Shaping a nanobody against oligoribonuclease

A binder at this site on oligoribonuclease had to suit several kinds of surface at once: exposed hydrophobic side chains, acidic and basic groups close together, and loops offering backbone hydrogen bonds. Any polar group it buried would need a partner to replace the lost water.

The target sequence: MSADLPNLIWVDCEMTGLDIQSDALVEIAVLVTDAQLNVLGEGIDLVIKCDPAKLNNMQQVVIDMHTNSGLINEIPNGTTLEKADQAIINYLKKYAPAEGKSPLAGNSVYVDRAFIARDLPLLNKYLHYRTIDVSTIKELARRWHPKTYFAAPAKDGNHRALGDIRDSIAELDYYRSAIFIP

The starting nanobody: QVQLQESGGGLVQAGGSLRLSCTVSGRISKNGYLGWFRQAAGKGREFVAAMTVSGDKTYHTDSVKGRFTISKDSAKNTMYLQMNSLKPEDTAVYYCAHIYNLLRVDIDILDYNWGQGTQVTVSS

Co-folded model of the target and the binder:
């Protein structure tokens, strides 16, 4: 039964800010794992260009973050939302071919889902409605297994989407081994 | 794992000053931040100030801008919060933290490594 579970579609997004009304999606990465968190393929990482006015209106902390990661220099040459959406679907057909069946996985992933629903309709339709949100596991670990929560390994925090996905997978794997019964 | 220890809290009269210290041991992400939060009785933790791990950029919430200054001494692995012109509203437990994403500071609060906190009480 567990061997028949759909693969997990991990995402992480970078944005000009967190306001769904005014901010733009500027990077998205997607990586597929099986139900046991084994990574399938190398993933896809797409920089998305946006209206220059949105780059100019970013808060200074956001400018600094994207400058440090190198993302700010890549955005002007990024792809379009429509091309990114299709490229992601082409990648997913290879590694998560059961359309509509794979949960969305990530950290605080409801934020990412909101931008996906606004900007990437093909990806949004391809995802199952369920999520695997590592932040939920952390919330419960903080409350019920605080020693485990405080012992979690440090993250790289490099603010590039594919690297952040790998951090999230490693983090979930840590909690699986530390607090879930096999 | 990173360990954080706050010190320097206490009782001070309104208008006075305190300097909080946070000693840091263990590995810290070079792309992250060190920062201060505070929690008044009956309230949630709120962001106060942060700096890049490198120390070259600082950020402050509006209510403390101009009054609080964050700094560090890399040789001592110590971060400071200089609090001037203290008001009774600044009364809280102050925590230092290792922060991964300052844009998502209120969302990602569970991603942070926390110290134990130090009480600051500002009397009127």
């Amino acid at each position: 039964m567990s061997a028949d579970l759909p693969n997990l579609i991990w995402v992480d997004c970078e944005m000009t800010g967190l306001d769904i009304q005014s901010d733009a999606l500027v990077e998205i990465a997607v990586l597929v794992t099986d139900a046991q968190l084994n990574v399938l393929g190398e993933g896809i990482d797409l920089v998305i260009k946006c209206d220059p006015a949105k780059l100019n209106n970013m808060q200074q902390v956001v400018i600094d973050m994207h400058t440090n990661s190198g993302l700010i220099n890549e955005i002007p040459n990024g792809t379009t939302l429509e091309k990114a959406d299709q490229a992601i679907i082409n990648y997913l057909k290879k590694y998560a071919p059961a359309e509509g069946k794979s949960p969305l996985a990530g950290n605080s992933v409801y934020v990412d889902r909101a931008f996906i629903a606004r900007d990437l309709p093909l990806l949004n339709k391809y995802l199952h409605y369920r999520t695997i949100d590592v932040s939920t596991i952390k919330e419960l670990a903080r409350r019920w297994h605080p020693k485990t929560y405080f012992a979690a390994p440090a993250k790289d925090g490099n603010h590039r989407a594919l690297g952040d996905i790998r951090d999230s997978i490693a983090e979930l794997d840590y909690y699986r081994s530390a607090i879930f019964i096999p | 794992q990173v360990q954080l220890q706050e010190s320097g809290g206490g009782l001070v009269q309104a208008g006075g000053s305190l300097r909080l210290s946070c000693t840091v041991s263990g590995r810290i992400s070079k792309n992250g931040y060190l920062g201060w939060f505070r929690q008044a009785a009956g309230k949630g933790r709120e962001f106060v100030a942060a700096m890049t791990v490198s120390g070259d950029k600082t950020y402050h919430t509006d209510s403390v801008k101009g009054r609080f200054t964050i700094s560090k001494d890399s040789a001592k692995n110590t971060m400071y919060l200089q609090m001037n012109s203290l008001k009774p509203e600044d009364t809280a437990v102050y925590y230092c933290a290792h922060i991964y994403n300052l844009l998502r500071v209120d969302i990602d609060i569970l991603d942070y490594n926390w110290g134990q906190g130090t009480q600051v009480t500002v009397s009127s």

Residues were numbered sequentially along each chain, not by an antibody scheme. All structures and binding changes were computed, and none was measured at the bench. Each step applied one or more substitutions to the template, the best design up to that point.

The first step, Tyr33→Arg in CDR1, was predicted to bind much worse. The tyrosine had only grazed the target's Met65 and His159, yet with arginine the model could not place the binder reliably. A charge beside the methionine may have been costly.

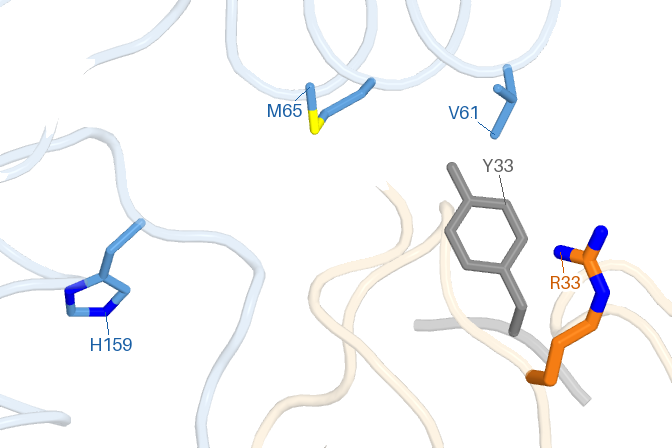
Tyr33→Arg near the target's Val61, Met65 and His159, with the old side chain gray, the new one orange and target residues blue, as in all close-ups. Only one of the repeated predictions is pictured each time, with dashes for its possible hydrogen bonds; a bond that most other predictions lack is treated as absent in the text.

Asn101→Asp in CDR3 made binding less likely, by the model. The asparagine had rested against the target's His159, and its charged counterpart left the pose uncertain. Since the two are nearly the same shape, charge was the probable difficulty in this setting.

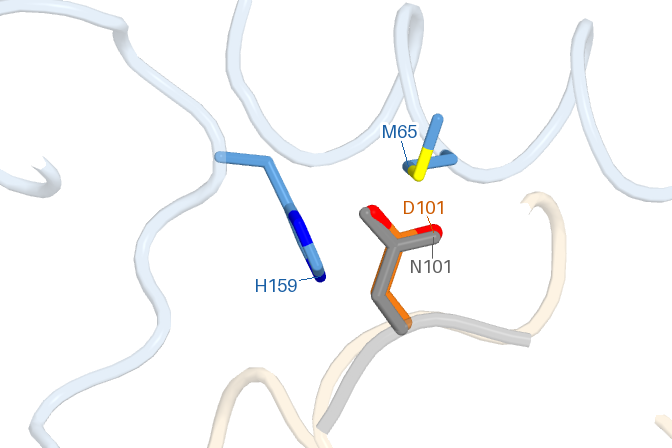
Asn101→Asp beside the target's Met65 and His159.

Tyr59→Lys + Tyr100→Glu + Asn101→Tyr + Leu110→Arg was predicted to bind far worse. In the template, Tyr59 of CDR2 had met the target's Val61 and Asp64, while in CDR3 Tyr100 had met Lys155 and His159, Asn101 had met His159, and Leu110 had lain against Lys138 and Glu139. No dependable complex emerged. Replacing hydrophobic surface with charges plausibly hurt, but no single substitution could be blamed.

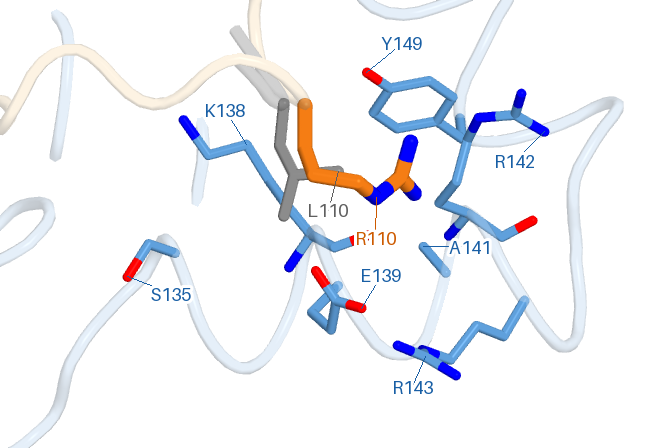
Leu110→Arg, overlaid on the earlier pose, near the target's Lys138, Glu139, Arg142 and Tyr149.

With Asp111→Ser in CDR3, predicted binding was essentially unchanged. The aspartate had formed salt bridges with the target's Lys138 and Lys155 but sat close to its Glu171. Serine hydrogen-bonded to the same lysines, so lost attraction and relieved repulsion may have cancelled. The template stayed as it was.

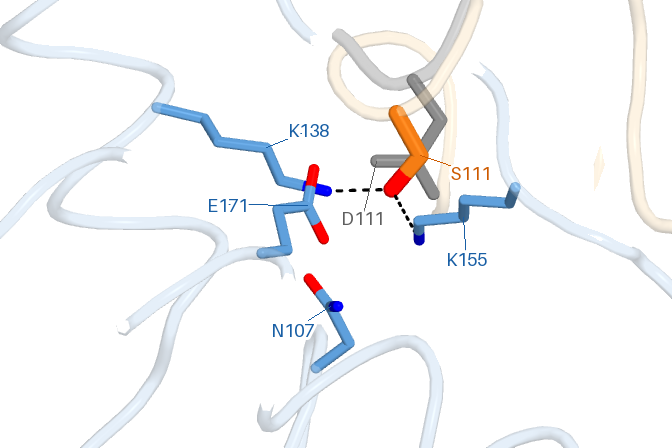
Asp111→Ser among the target's Lys138, Lys155 and Glu171.

Tyr59→Asn alone left the nanobody much less likely to bind, by the model. The tyrosine had covered the target's Val61 and hydrogen-bonded to Asp64, and without it no clear pose formed. Asparagine, being shorter, perhaps could not do both jobs in this arrangement.

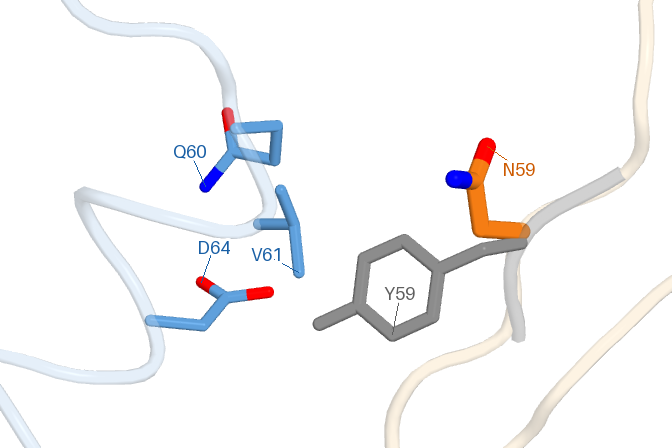
Tyr59→Asn, overlaid on the earlier pose, beside the target's Gln60, Val61 and Asp64.

For Ile107→Phe in CDR3, the prediction was far worse binding. Isoleucine had nestled against the target's Val111, whereas the variant found no convincing placement. Both side chains are hydrophobic, which suggested that the rigid ring was too large or the wrong shape.

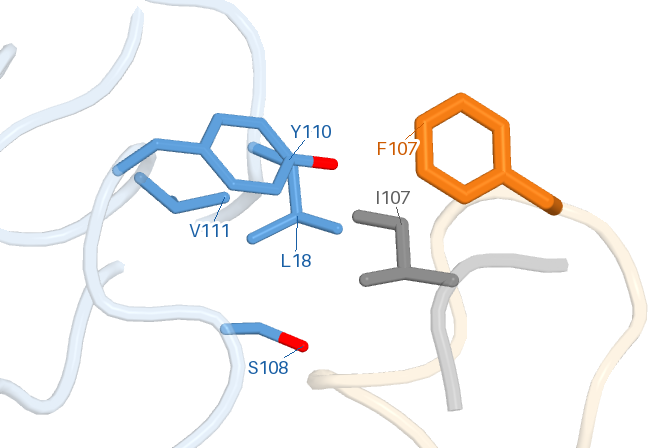
Ile107→Phe near the target's Leu18, Tyr110 and Val111.

Lys57→Phe + Tyr59→Asn + Asn101→Asp + Tyr112→Asn was predicted to bind better and became the template. In CDR2, position 57 gave up a salt bridge with the target's Asp64 for a light touch on Thr67, and Asn59 only skimmed Gln60, Val61 and Asp64. In CDR3, Asp101 lay against the target's Met65, although near the like charge of Glu14, and position 112 remained at the fringe of Tyr149.

Elsewhere the binder's Tyr33 settled onto Met65, Thr52 met Asn68 and the backbone of Ile107 hydrogen-bonded to the target's Ser108, while Arg104 left Leu18. Two of these substitutions had been unfavorable alone, so the combination may have reseated the binder. None could be credited individually.

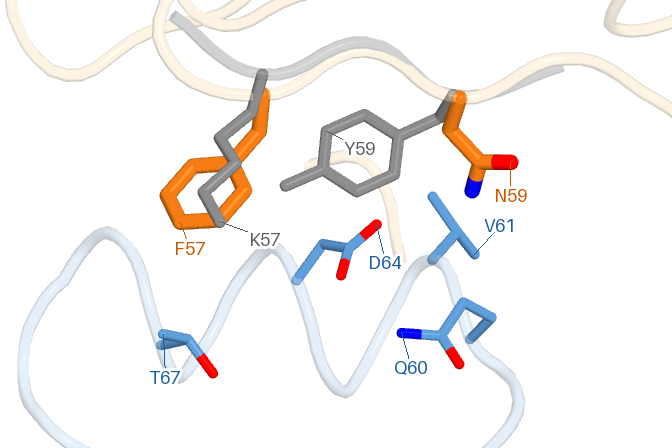
Tyr59→Asn and Lys57→Phe, with the old binder overlaid on the new pose, near the target's Gln60, Val61, Asp64 and Thr67.

On this template, Asp111→Ser made binding more likely, by the model, and was kept. Again hydrogen bonds replaced the salt bridges to the target's Lys138 and Lys155, and the repulsion from Glu171 disappeared. This time the binder's Asp108 gained a salt bridge with Lys138 and exchanged its hydrogen bond to the target's Ser108 for close contact, while Ile107 reached Leu18. That rearrangement may explain why a formerly neutral substitution now helped.

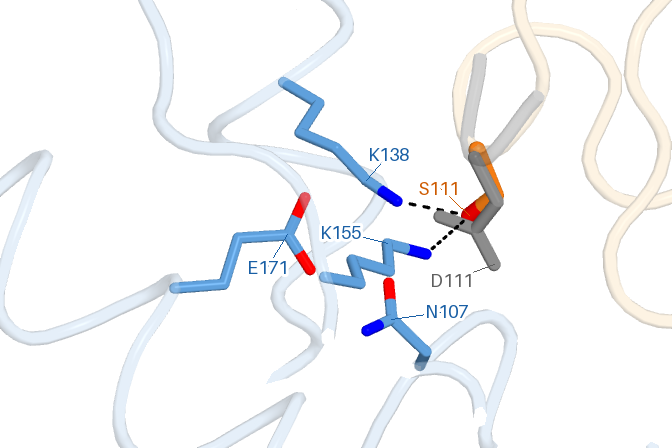
Asp111→Ser with the target's Asn107, Lys138, Lys155 and Glu171.

Asp108→Ser in CDR3 was predicted to bind much worse. It removed the carboxylate that had lain against the target's Ser108 and paired with Lys138, and the pose became unreliable. With position 111 already neutral, that lysine presumably needed its remaining acidic partner.

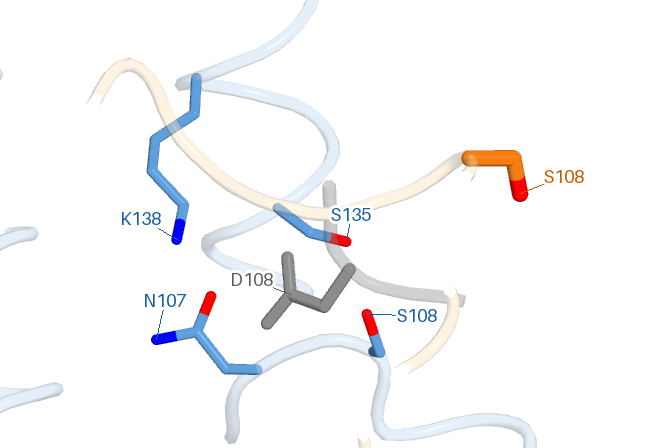
The binder's Asp108→Ser, overlaid on the earlier pose, near the target's Ser108, Ser135 and Lys138.

The reversal Asn59→Tyr gave worse predicted binding. By now the asparagine touched the target's Val61 and hydrogen-bonded to Asp64. Tyrosine did both and also reached Gln60, but the binder's Tyr33 lost Met65 and its framework Phe47 lost Val61. The ring that had suited the starting design seemed to hold its neighbors off the target in this one.

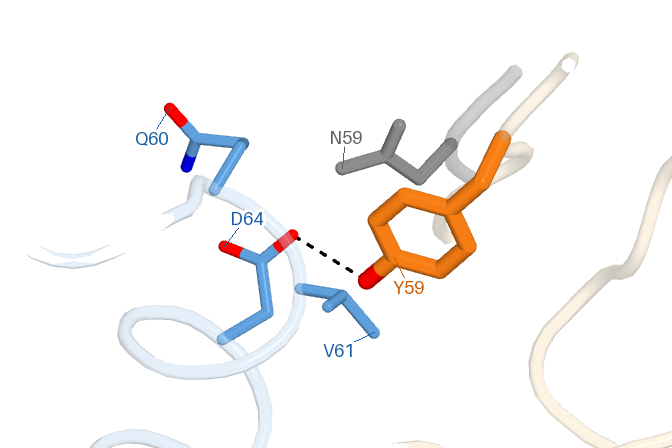
Asn59→Tyr against the target's Gln60, Val61 and Asp64.

Thr52→Ser in CDR2 was predicted to bind better and was carried forward. Losing a methyl group loosened this residue's own contact with the target's Asn68. However, the binder's Phe57 gained contact with Asp64, and in CDR1 Ser29 met Gly157 and the backbone of Lys30 hydrogen-bonded to Asn158. The smaller side chain may have let both loops settle closer.

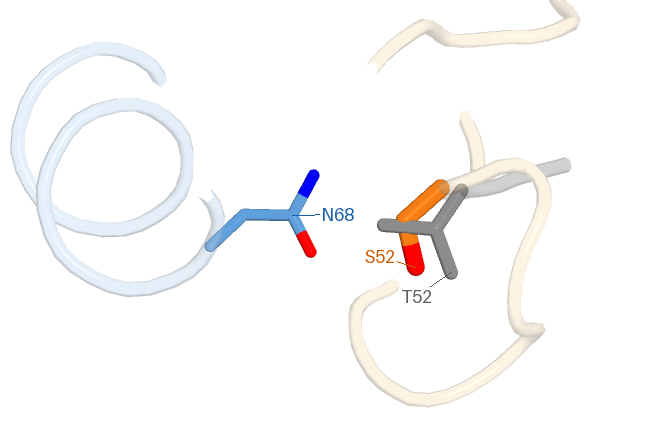
Thr52→Ser beside the target's Asn68.

By the model, Leu102→Tyr in CDR3 was far less likely to bind. Leucine had only brushed the target's Val61 and Met65, so lost contacts did not explain why the binder could no longer be placed with confidence. The larger ring may have lacked room.

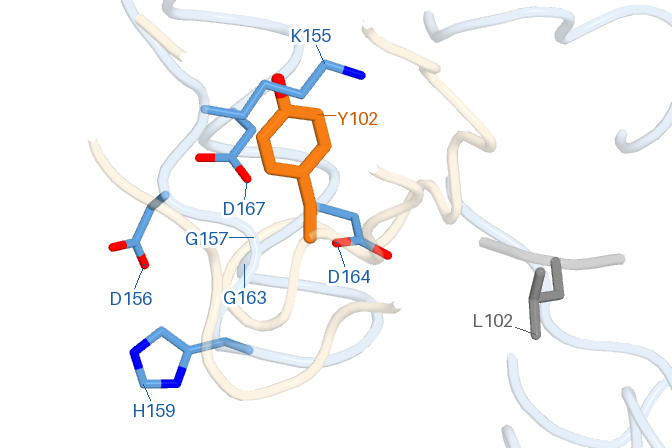
Leu102→Tyr, overlaid on the earlier pose, near the target's Lys155, His159, Asp164 and Asp167.

Asp101→Asn made no appreciable difference to predicted binding, and the template kept aspartate. The amide preserved the contact with the target's Met65 and removed the like-charge approach to Glu14. Meanwhile the binder's Arg104 moved its hydrogen bonding from the target's Cys13 backbone to that of Asn107 and Ser108. The charge at 101 thus appeared dispensable here.

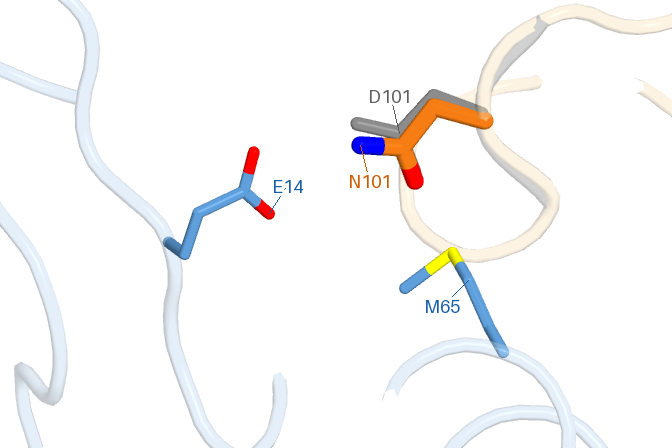
Asp101→Asn near the target's Glu14 and Met65.

Much worse binding was predicted for Asn112→Ile in CDR3. The asparagine had scarcely reached the target's Tyr149, so contacts did not account for the absence of a trustworthy pose. A β-branched side chain might have altered the shape of the loop.

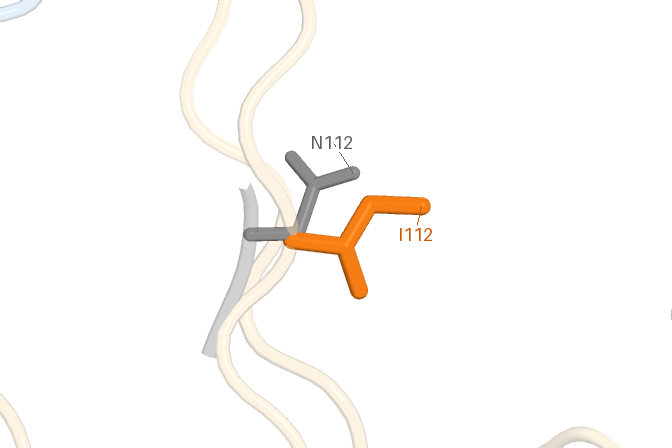
Asn112→Ile, overlaid on the earlier pose, with no target residue close enough to draw.

Ser29→Arg + Asn31→Tyr + Leu103→Ile + Ile107→Val was predicted to bind worse. In CDR1, Arg29 gained a salt bridge with the target's Asp164 and a bond to the His159 backbone, and Tyr31 reached Asn68, but both positions lost hydrogen bonds to Asn158. In CDR3, Ile103 kept the target's Leu18 and Met65 and added Val62 but gave up Met15 and Gly17. Val107 retained its predecessor's contacts, and the binder's Tyr100 lost Gly157. The losses apparently outweighed the gains, though the substitutions could not be judged separately.

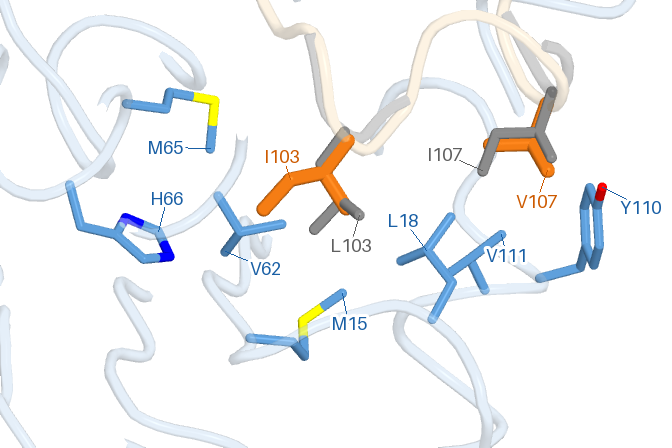
Leu103→Ile and Ile107→Val among the target's Met15, Leu18, Val62, Met65 and Val111.

The best design overall carried Thr52→Ser + Lys57→Phe + Tyr59→Asn + Asn101→Asp + Asp111→Ser + Tyr112→Asn. It was predicted to bind far better than the starting nanobody, with a confidently modelled interface.

Its sequence: QVQLQESGGGLVQAGGSLRLSCTVSGRISKNGYLGWFRQAAGKGREFVAAMSVSGDFTNHTDSVKGRFTISKDSAKNTMYLQMNSLKPEDTAVYYCAHIYDLLRVDIDILSNNWGQGTQVTVSS

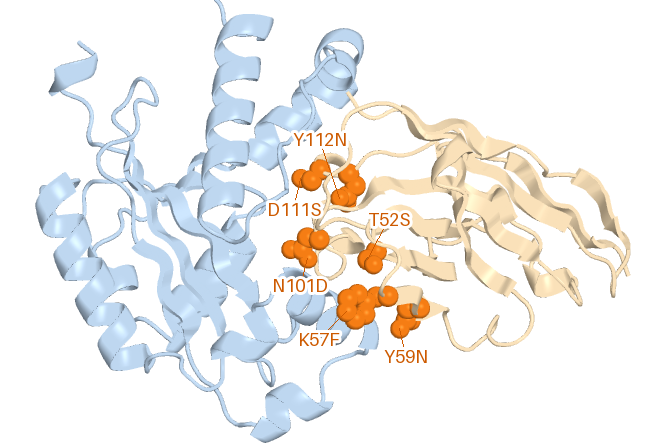
The final complex, with the target pale blue, the binder pale orange and side chains that differ from the start as orange spheres.

The predictions favored an aliphatic center in CDR3, with Leu103 against the target's Met15, Leu18 and Met65, and Ile107 against its Leu18 and Val111. Around this, the binder's Tyr33, Phe47 and Phe57 covered the helix running from Val61 to Asn68, helped by small polar residues at 52 and 59. Leu110 lay against the target's Glu139, Arg142 and Tyr149, and Tyr100 against Lys155 and Gly157.

Among polar contacts, the model favored an acid at binder position 108 for the target's Lys138 and a neutral hydroxyl at 111, near Glu171. Ser29 and Asn31 hydrogen-bonded to the target's Gly157–Asn158 loop, Arg104 paired with its Asp112, and position 101 finally accepted either acid or amide. The predictions argued against aromatic rings at 102 and 107, arginine at 33, isoleucine at 112 and loss of the acid at 108. Preferences at 59, 101 and 111 shifted with the rest of the binder, so they were best read as specific to their template.